Designing an antibody Fv against the co-chaperonin GroES

The target is GroES from Candidatus Zambryskibacteria, its residues written without a prefix: MKKIIPIGERVLVRPFTEEDLKSKKASSGIILPDSVSKEKSAQGKVLSVGETKKVKVGDTVVFSKYSYDEIEMDGEELYLIKEENILAIIK

The starting Fv, with heavy (H:) and light (L:) chains each numbered sequentially: VH: QVQLQQPGAELVKPGASVKLSCKASGYTSSFAEFHWVKQRPGHGLEWIGEIILLFGGTNYNEKIQKKATLTADKSSSTAFMQLSSLTSEDSAVYYCARQKGFSYFDVWGAGTTVTVSS VL: DILLTQSPAILSVSPGERVSFSCRASQSRIYFLHWYQQRTNGSPRLLIKYATELQSGIPSRFSGSGSGTDFTLSINSVESEDIANYYCQQGLSRQWTFGSGTKLEIK

This is the structural model for those sequences.
């Protein structure tokens, strides 16, 4: 089985599903209407890192929906993102 | 349907090391996250760390003295935790748990009771 | 760092009573809080996920509420099998924290 090893300051991210995001907002007491679901950013968990300076395995990150490369591995959809295109780490 | 199998007990001497196993039976995602949790007698639950099964990526609790090294064998769906330089404070039940969704643990092993004889 | 403080440490109630377990987070940014039951000599069992969502297979007498920093687990009619320790838990990014726990006793 092949592994994806991020090169340089790249991270491999498993994006959160829309269902995960709805539950997060319901937990916080905020529920967004479907008409605002066209956000330009997404969230996910960092599964693997290259030589990153700030982002670590296990981080929850926010990134632009237009700043990643999509990769399919073992039937799962993953995102490969340069660290410079990570907008935030959720703490 | 998913079950996590852990050995029941380990007896070790102070200063030694022990390697605990957590074997997942049933379905396992290629990117499953397995967590390790310590519970000393009469105490609560203390998170030790996580490992992502396929890649071996790890994240450890930075607030506690590092005693654990997490590894995984994806071909057997088994996660491992090696505990080193054991003292009596390491005597505890060690659980493995599977992360589901964003941040919760839906499946737990029965735990391994580690006893460090002084 | 996020601390989860559970109060009280011990709840003693009679069978059939309603009980509530409190979990208070030290920071208002907690988005995901989950509740677990641990019976004596048992493993933790997931009861409530995402503060309010009942896990499959858990009796409907259990419920969860709250948001922000204050969260509550409730049992609307306590049964003898509910004797256990109860823990809240959060996981955000690289920080995974369990609450201090509340023990439920039946008088």
């Amino acid at each position: 089985m092949k592994k994806i090893i991020p090169i340089g300051e790249r991270v491999l991210v498993r994006p959160f599903t829309e269902e995960d995001l709805k539950s997060k907002k319901a937990s916080s007491g905020i529920i967004l209407p479907d008409s605002v679901s066209k956000e330009k950013s997404a969230q996910g968990k960092v599964l693997s890192v290259g030589e990153t300076k700030k982002v670590k395995v296990g981080d929850t990150v926010v990134f632009s929906k237009y700043s990643y490369d999509e990769i399919e591995m073992d039937g799962e959809e993953l995102y490969l993102i340069k660290e410079e295109n990570i907008l935030a780490i959720i703490k | 349907q998913v079950q996590l199998q852990q050995p029941g007990a380990e007896l070790v001497k102070p200063g030694a090391s022990v390697k605990l196993s957590c074997k997942a039976s049933g379905y396992t995602s290629s990117f499953a996250e397995f967590h390790w949790v310590k519970q000393r007698p009469g105490h609560g639950l203390e998170w030790i760390g996580e490992i992502i099964l396929l890649f071996g990526g790890t994240n450890y609790n930075e607030k506690i003295q590092k005693k654990a090294t997490l590894t995984a064998d994806k071909s057997s769906s088994t996660a491992f935790m090696q505990l080193s330089s054991l003292t009596s404070e390491d005597s505890a039940v060690y659980y493995c748990a599977r992360q589901k969704g964003f941040s919760y643990f839906d499946v737990w092993g029965a735990g391994t009771t580690v006893t460090v004889s002084s | 760092d996020i601390l989860l403080t559970q109060s009280p440490a011990i709840l003693s109630v009679s069978p059939g009573e309603r009980v509530s377990f409190s979990c208070r987070a030290s920071q208002s940014r907690i988005y995901f809080l989950h509740w677990y039951q641990q019976r004596t000599n048992g493993s933790p069992r997931l009861l409530i996920k995402y503060a309010t969502e009942l896990q499959s297979g858990i009796p409907s007498r259990f419920s969860g509420s709250g948001s922000g920093t204050d969260f509550t687990l409730s049992i609307n009619s306590v049964e003898s099998e509910d004797i256990a320790n109860y823990y809240c838990q959060q996981g955000l990014s690289r920080q995974w924290t369990f609450g201090s726990g509340t023990k439920l006793e039946i008088k």

However plausible they look, all structures and binding effects here are computed, not measured.

What happens with H:S30E and H:F55T? The candidate ranks about level with the starting design, which remains the incumbent. Glutamate at H:30 gives up the serine's hydrogen bond to D74. In CDR-H2, the threonine leaves the phenylalanine's contact with L12 and settles against L47 and S48, hydrogen bonding to the L47 backbone. The losses and gains may simply cancel.

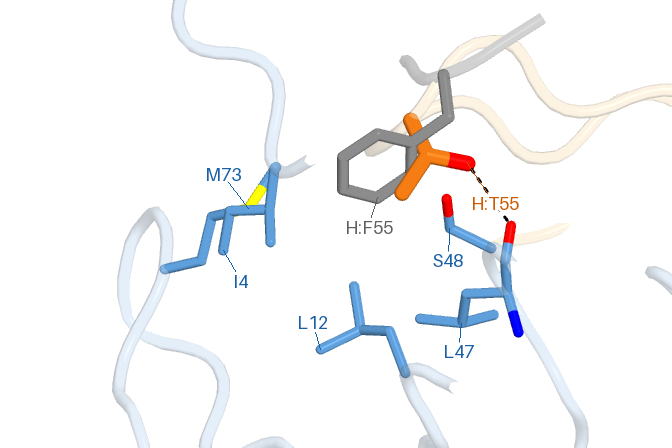
H:F55T near L12, L47 and S48, with the old side chain in gray, the new one in orange and target residues in blue. Dashes in these pictures mark polar contacts in a single prediction; the text counts only contacts that most of the models share.

How do H:G57S and L:W96E fare? Predicted binding hardly moves, and neither is kept. The serine turns a glancing contact with V57 into a closer fit. The tryptophan only grazes K45, and the glutamate replacing it finds no steady partner, despite carrying the opposite charge to that lysine.

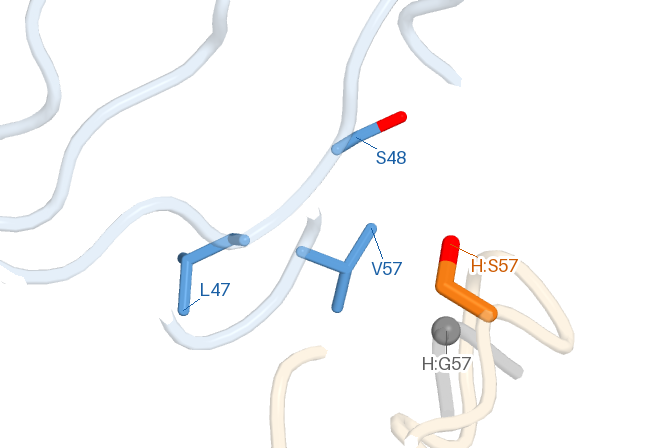
H:G57S beside L47, S48 and V57.

What about L:E53D with L:S93V? This candidate ranks worse and is dropped. In the incumbent, L:E53 hydrogen bonds to S23, and L:S93 in CDR-L3 does so to D59 and the T60 backbone. Aspartate has a shorter reach and valine has no hydroxyl, so either could disturb these bonds, but the candidate's pose is too uncertain to tell.

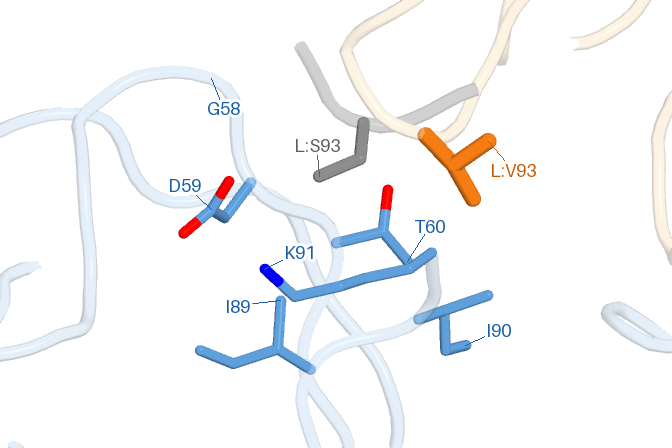
L:S93V near D59, T60 and I90.

And if the mutations are H:F102D and L:R94S? The pair is predicted to impair binding, so the incumbent stays. H:F102 in CDR-H3 rests against F16 and D20, while L:R94 lies along K56, G58 and D59 and bonds to the V57 backbone. No reliable pose emerges afterward. An aspartate could be repelled by D20, and serine is probably too short to cover the arginine's ground.

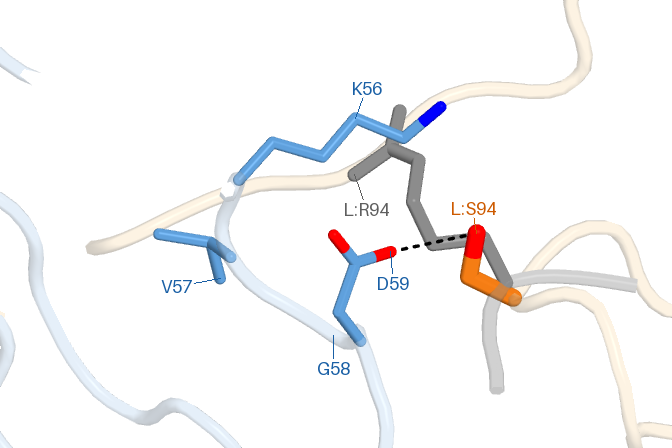
L:R94S alongside K56, V57, G58 and D59.

What comes of H:G57F with H:F102I? The ranking is essentially unchanged, and both are set aside. The new ring at H:57 reaches V57 and G58, while H:Q99 loses its hydrogen bond to K45. Isoleucine at H:102 keeps the contacts with F16 and D20, suggesting that a hydrophobic side chain can serve here without being aromatic.

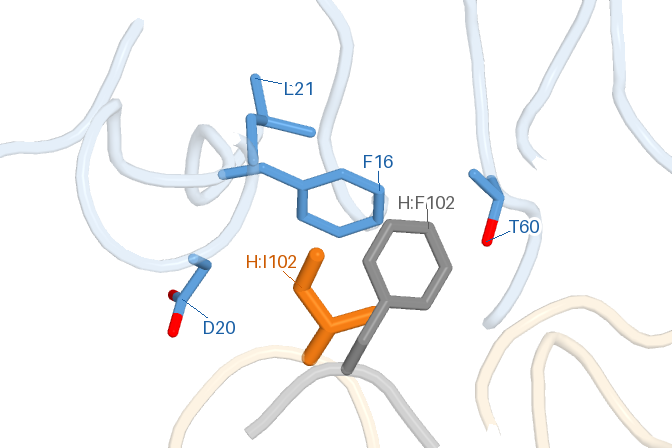
H:F102I near F16, D20 and L21.

How does CDR-L1 respond to L:R29K and L:F32S? There is no clear predicted change, and the incumbent holds. The arginine has no steady partner, and the lysine only brushes K91. Serine at L:32 gives up the ring's contact with K24, but H:F102 picks up that residue, which may compensate.

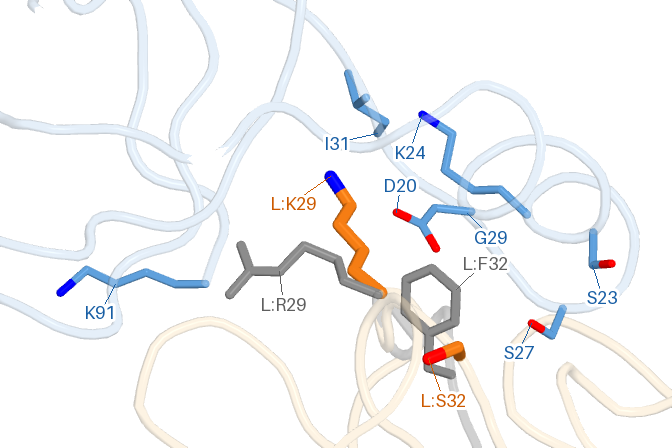
L:F32S and L:R29K, with K24, S27 and K91 among the target residues.

What do L:F32D and L:Y50Q do together? They bring a predicted loss and are discarded. The original rings lie against K24 and S23 respectively, and with both replaced the Fv cannot be placed with confidence. Since L:32 has just tolerated serine, the trouble may be losing the tyrosine, losing both rings, or adding negative charge near D20.

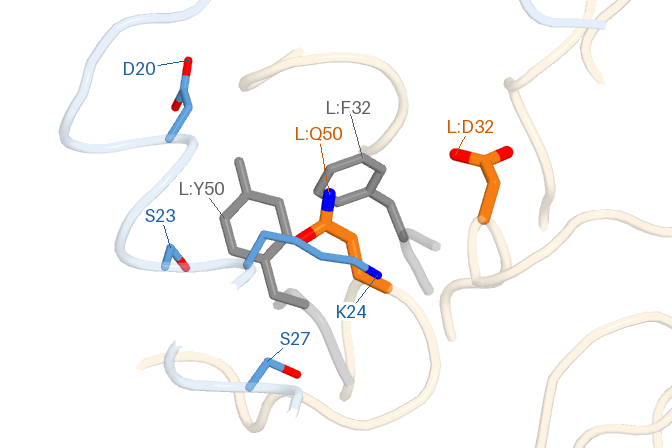
L:Y50Q and L:F32D near D20, S23 and K24.

Where do H:F31I and H:F55L lead? To a predicted gain, and both enter the new incumbent. Isoleucine in CDR-H1 keeps the phenylalanine's contacts with L47, M73, E76 and L78, along with the backbone hydrogen bond to R14. Leucine at H:55 shifts from L12 to L47 and M73. Aliphatic side chains may fit this largely hydrophobic patch more comfortably, though the two effects cannot be separated.

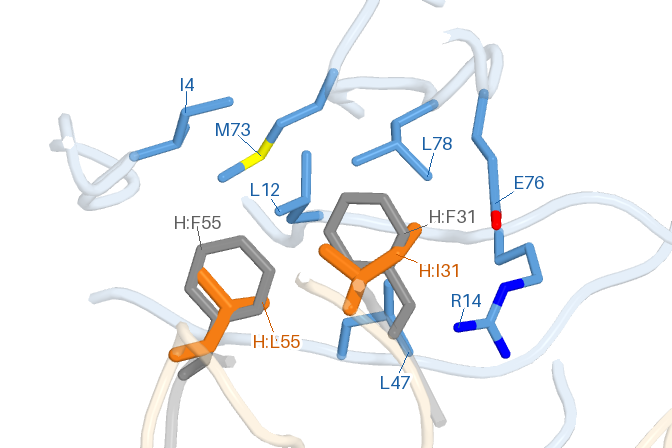
H:F31I and H:F55L among L12, R14, L47, M73 and L78.

What follows from H:E33Y and L:E53N? The candidate ranks far worse and is rejected. H:E33 forms salt bridges with both R14 and K45, whereas tyrosine only leans against K45 and L47. Asparagine at L:53 loses the hydrogen bond to S23, though it also removes a negative charge near E19. Leaving two basic residues without this acidic partner seems the likelier cause.

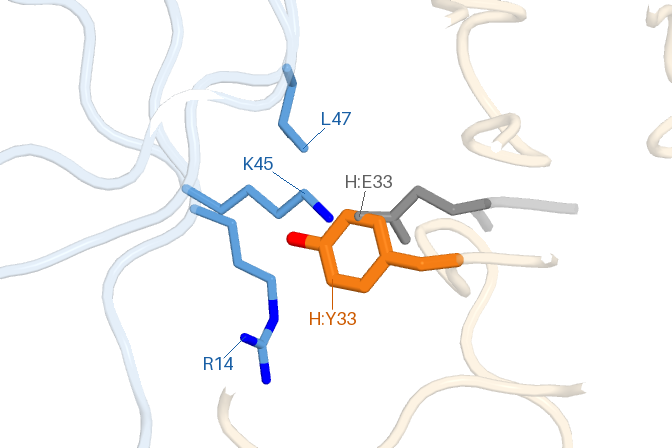
H:E33Y with R14, K45 and L47.

How do H:L54Y and L:F32N compare with the incumbent? They rank about the same and are not adopted. Tyrosine keeps the leucine's contact with M1 but loses M73. Asparagine gives up F16 and K24 and merely skims G29, another sign that L:32 can do without its ring.

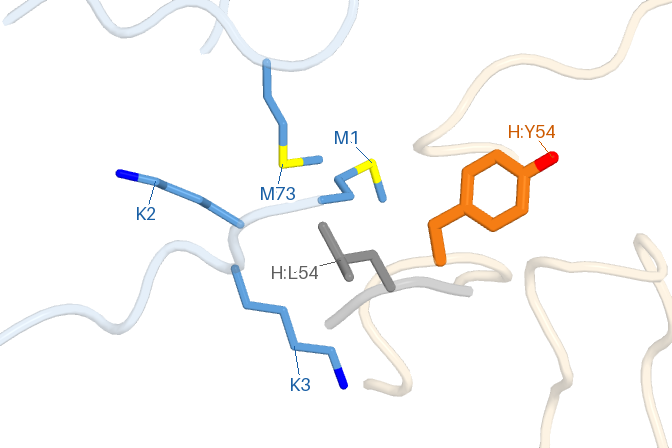
H:L54Y near M1 and M73.

What about H:L54V alongside L:R29V? Predicted binding stays level, so nothing is carried forward. Valine at H:54 still reaches both M1 and M73, so a smaller hydrophobic residue appears sufficient. At L:29, only a faint contact with K91 disappears.

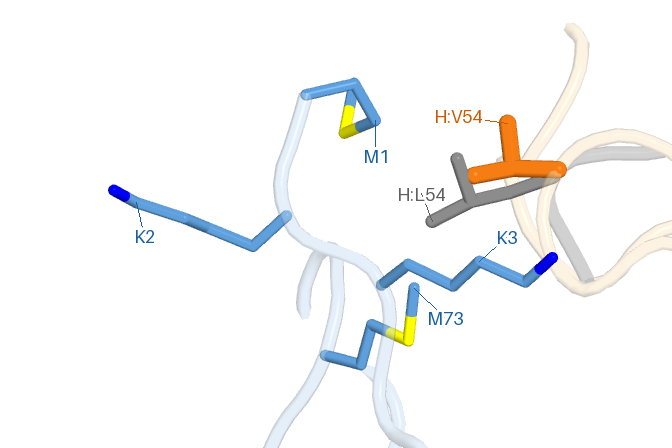
H:L54V near M1 and M73.

What is the effect of H:G101P with L:Y50I? They are predicted to destabilize the complex, and the incumbent stands. Proline sits closer against D20 than glycine does, but it restricts the CDR-H3 backbone. Isoleucine trades the tyrosine's contacts with D20 and S23, including a hydrogen bond to D20, for one with K24. This second setback involving L:Y50 suggests the tyrosine matters, though each time another mutation comes with it.

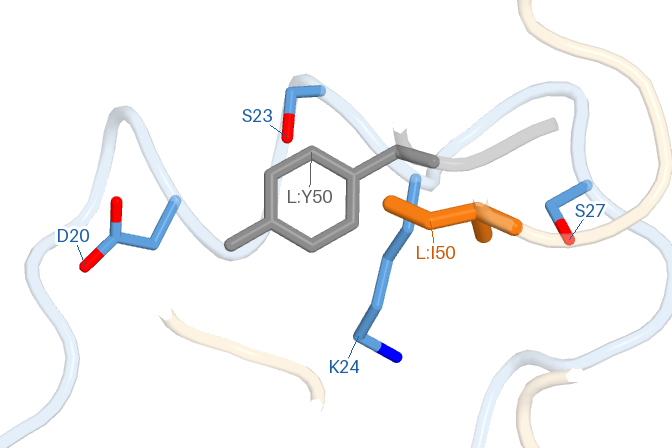
L:Y50I near D20, S23 and K24.

How do H:G101K and L:R29W turn out? The ranking barely shifts, and neither is retained. Lysine gains a salt bridge with D20, while L:Y50 loses its hydrogen bond to that same residue, so one partner may just be replacing another. Tryptophan, for all its size, touches K91 as lightly as arginine does.

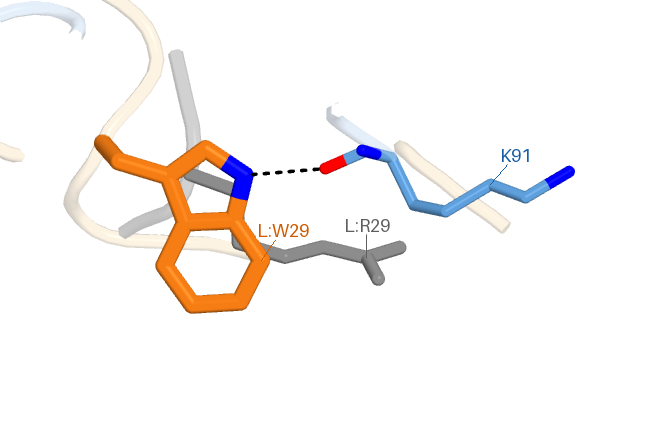
L:R29W beside K91.

What happens with H:I52V and H:L55F? The pair is predicted to improve binding and becomes the incumbent. Valine keeps the contact with L47. The restored phenylalanine now spans K3, L12, L47, S48 and M73, where leucine reaches only L47 and M73. Trimming H:52 plausibly makes room for the ring, which in the starting design rests on L12 alone.

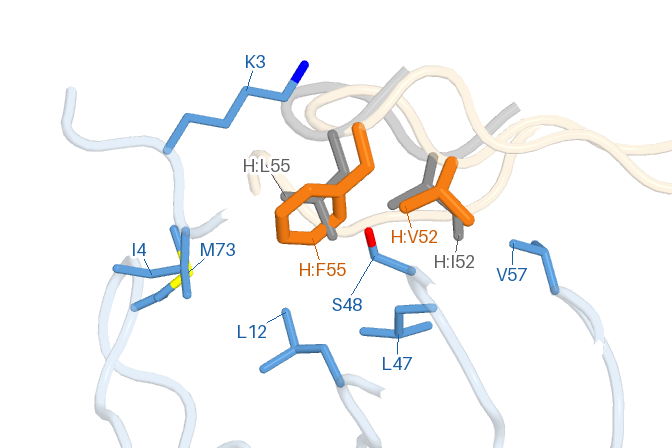
H:L55F and H:I52V among K3, L12, L47, S48 and M73.

What do H:I31F and L:Y31F bring? A predicted loss, so both are left behind. Phenylalanine at H:31 adds a contact with M73, but the backbone hydrogen bond to R14 goes, and H:F55 loses M73. The two rings may be competing for the same methionine. L:31 keeps its contact with K24, although the missing hydroxyl cannot be ruled out as a cause.

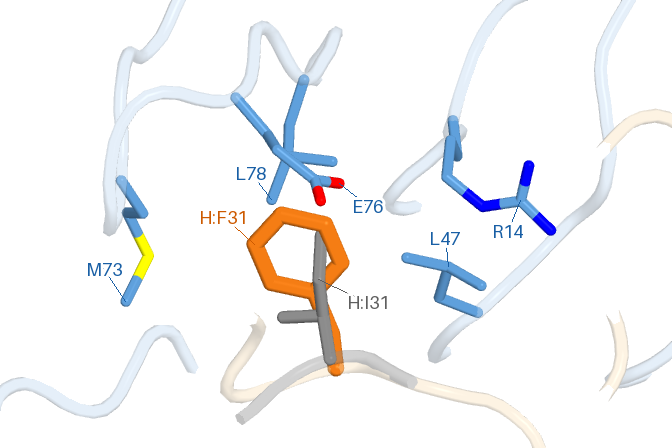
H:I31F among R14, L47, M73, E76 and L78.

How does the Fv take H:Q99E and L:I30S? It ranks better, and both mutations join the incumbent. Glutamine's hydrogen bond to K45 gives way to a salt bridge from glutamate to R14, and the H:G101 backbone also bonds to that arginine. L:30 goes from grazing S27 and S28 to having no steady contact. The added negative charge beside R14 is the more likely source of the gain.

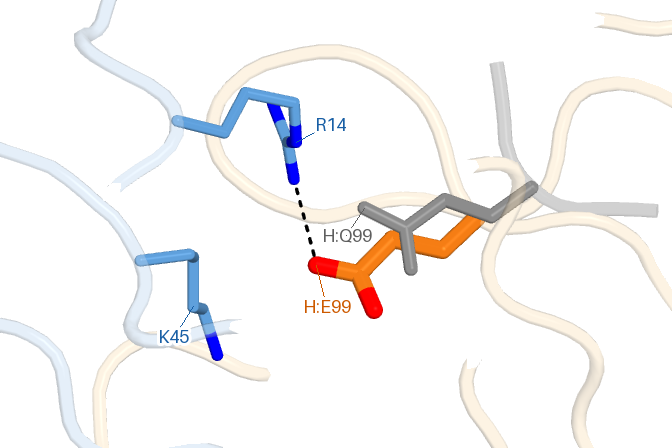
H:Q99E with R14 and K45.

What results from H:L54Q with L:L92H? The predicted loss is large, and the incumbent is kept. Glutamine still touches M73. Histidine stays against I90 and gains K91, but the backbone hydrogen bond from L:92 to T60 is gone, and H:F102 loses Q43 and T60. More polar side chains may suit M73 and I90 poorly, yet the contacts do not fully explain so steep a drop.

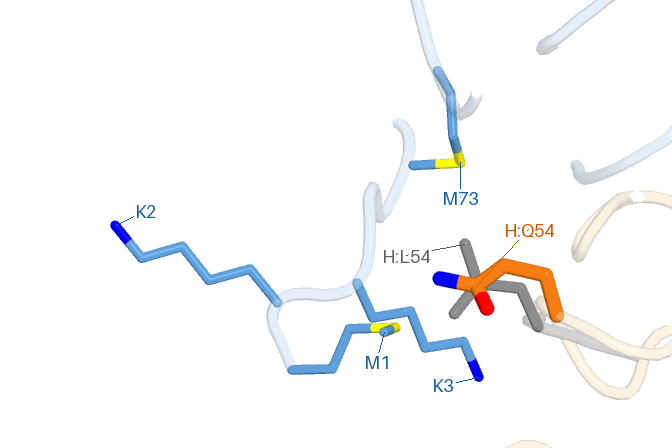
H:L54Q near M1 and M73.

The best design carries H:F31I, H:I52V, H:Q99E and L:I30S, with H:55 back at its original phenylalanine. It ranks far better than the start, and its predicted interface is moderately confident.

Its sequence is: VH: QVQLQQPGAELVKPGASVKLSCKASGYTSSIAEFHWVKQRPGHGLEWIGEIVLLFGGTNYNEKIQKKATLTADKSSSTAFMQLSSLTSEDSAVYYCAREKGFSYFDVWGAGTTVTVSS VL: DILLTQSPAILSVSPGERVSFSCRASQSRSYFLHWYQQRTNGSPRLLIKYATELQSGIPSRFSGSGSGTDFTLSINSVESEDIANYYCQQGLSRQWTFGSGTKLEIK

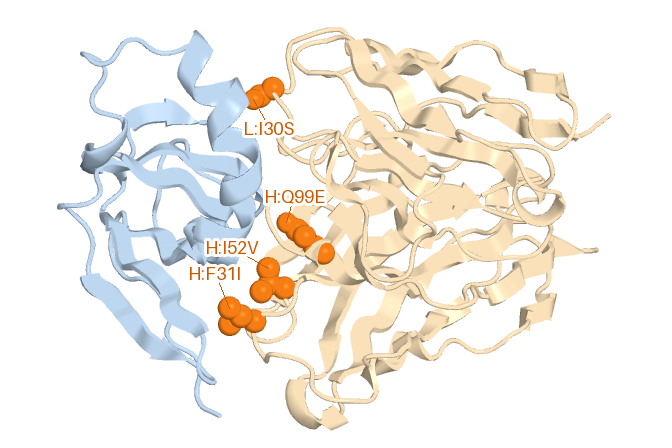
The final complex, with the target in pale blue, the binder in pale orange and side chains that differ from the start as orange spheres.

So what does this target want from a binder? The predictions favor acidic side chains at H:33 and H:99, both paired with R14 in the final model. Over the neighboring patch of L12, L47, M73 and L78, they favor closely fitted hydrophobic residues: isoleucine at H:31, valine at H:52, leucine or valine at H:54, and phenylalanine at H:55. H:102 appears to need a hydrophobic side chain against F16.

On the light chain, they favor keeping L:Y50 by D20, L:E53 by S23, L:L92 against I90, a small polar residue at L:93 and the long L:R94 along K56 to G58. L:29, L:32 and H:57 look more forgiving. Best avoided are removing the charge at H:33, crowding M73 with rings at both H:31 and H:55, placing proline at H:101, and putting acidic residues near D20 or polar ones at H:54 and L:92 together. Because every candidate changes two positions, these single-residue preferences remain inferences.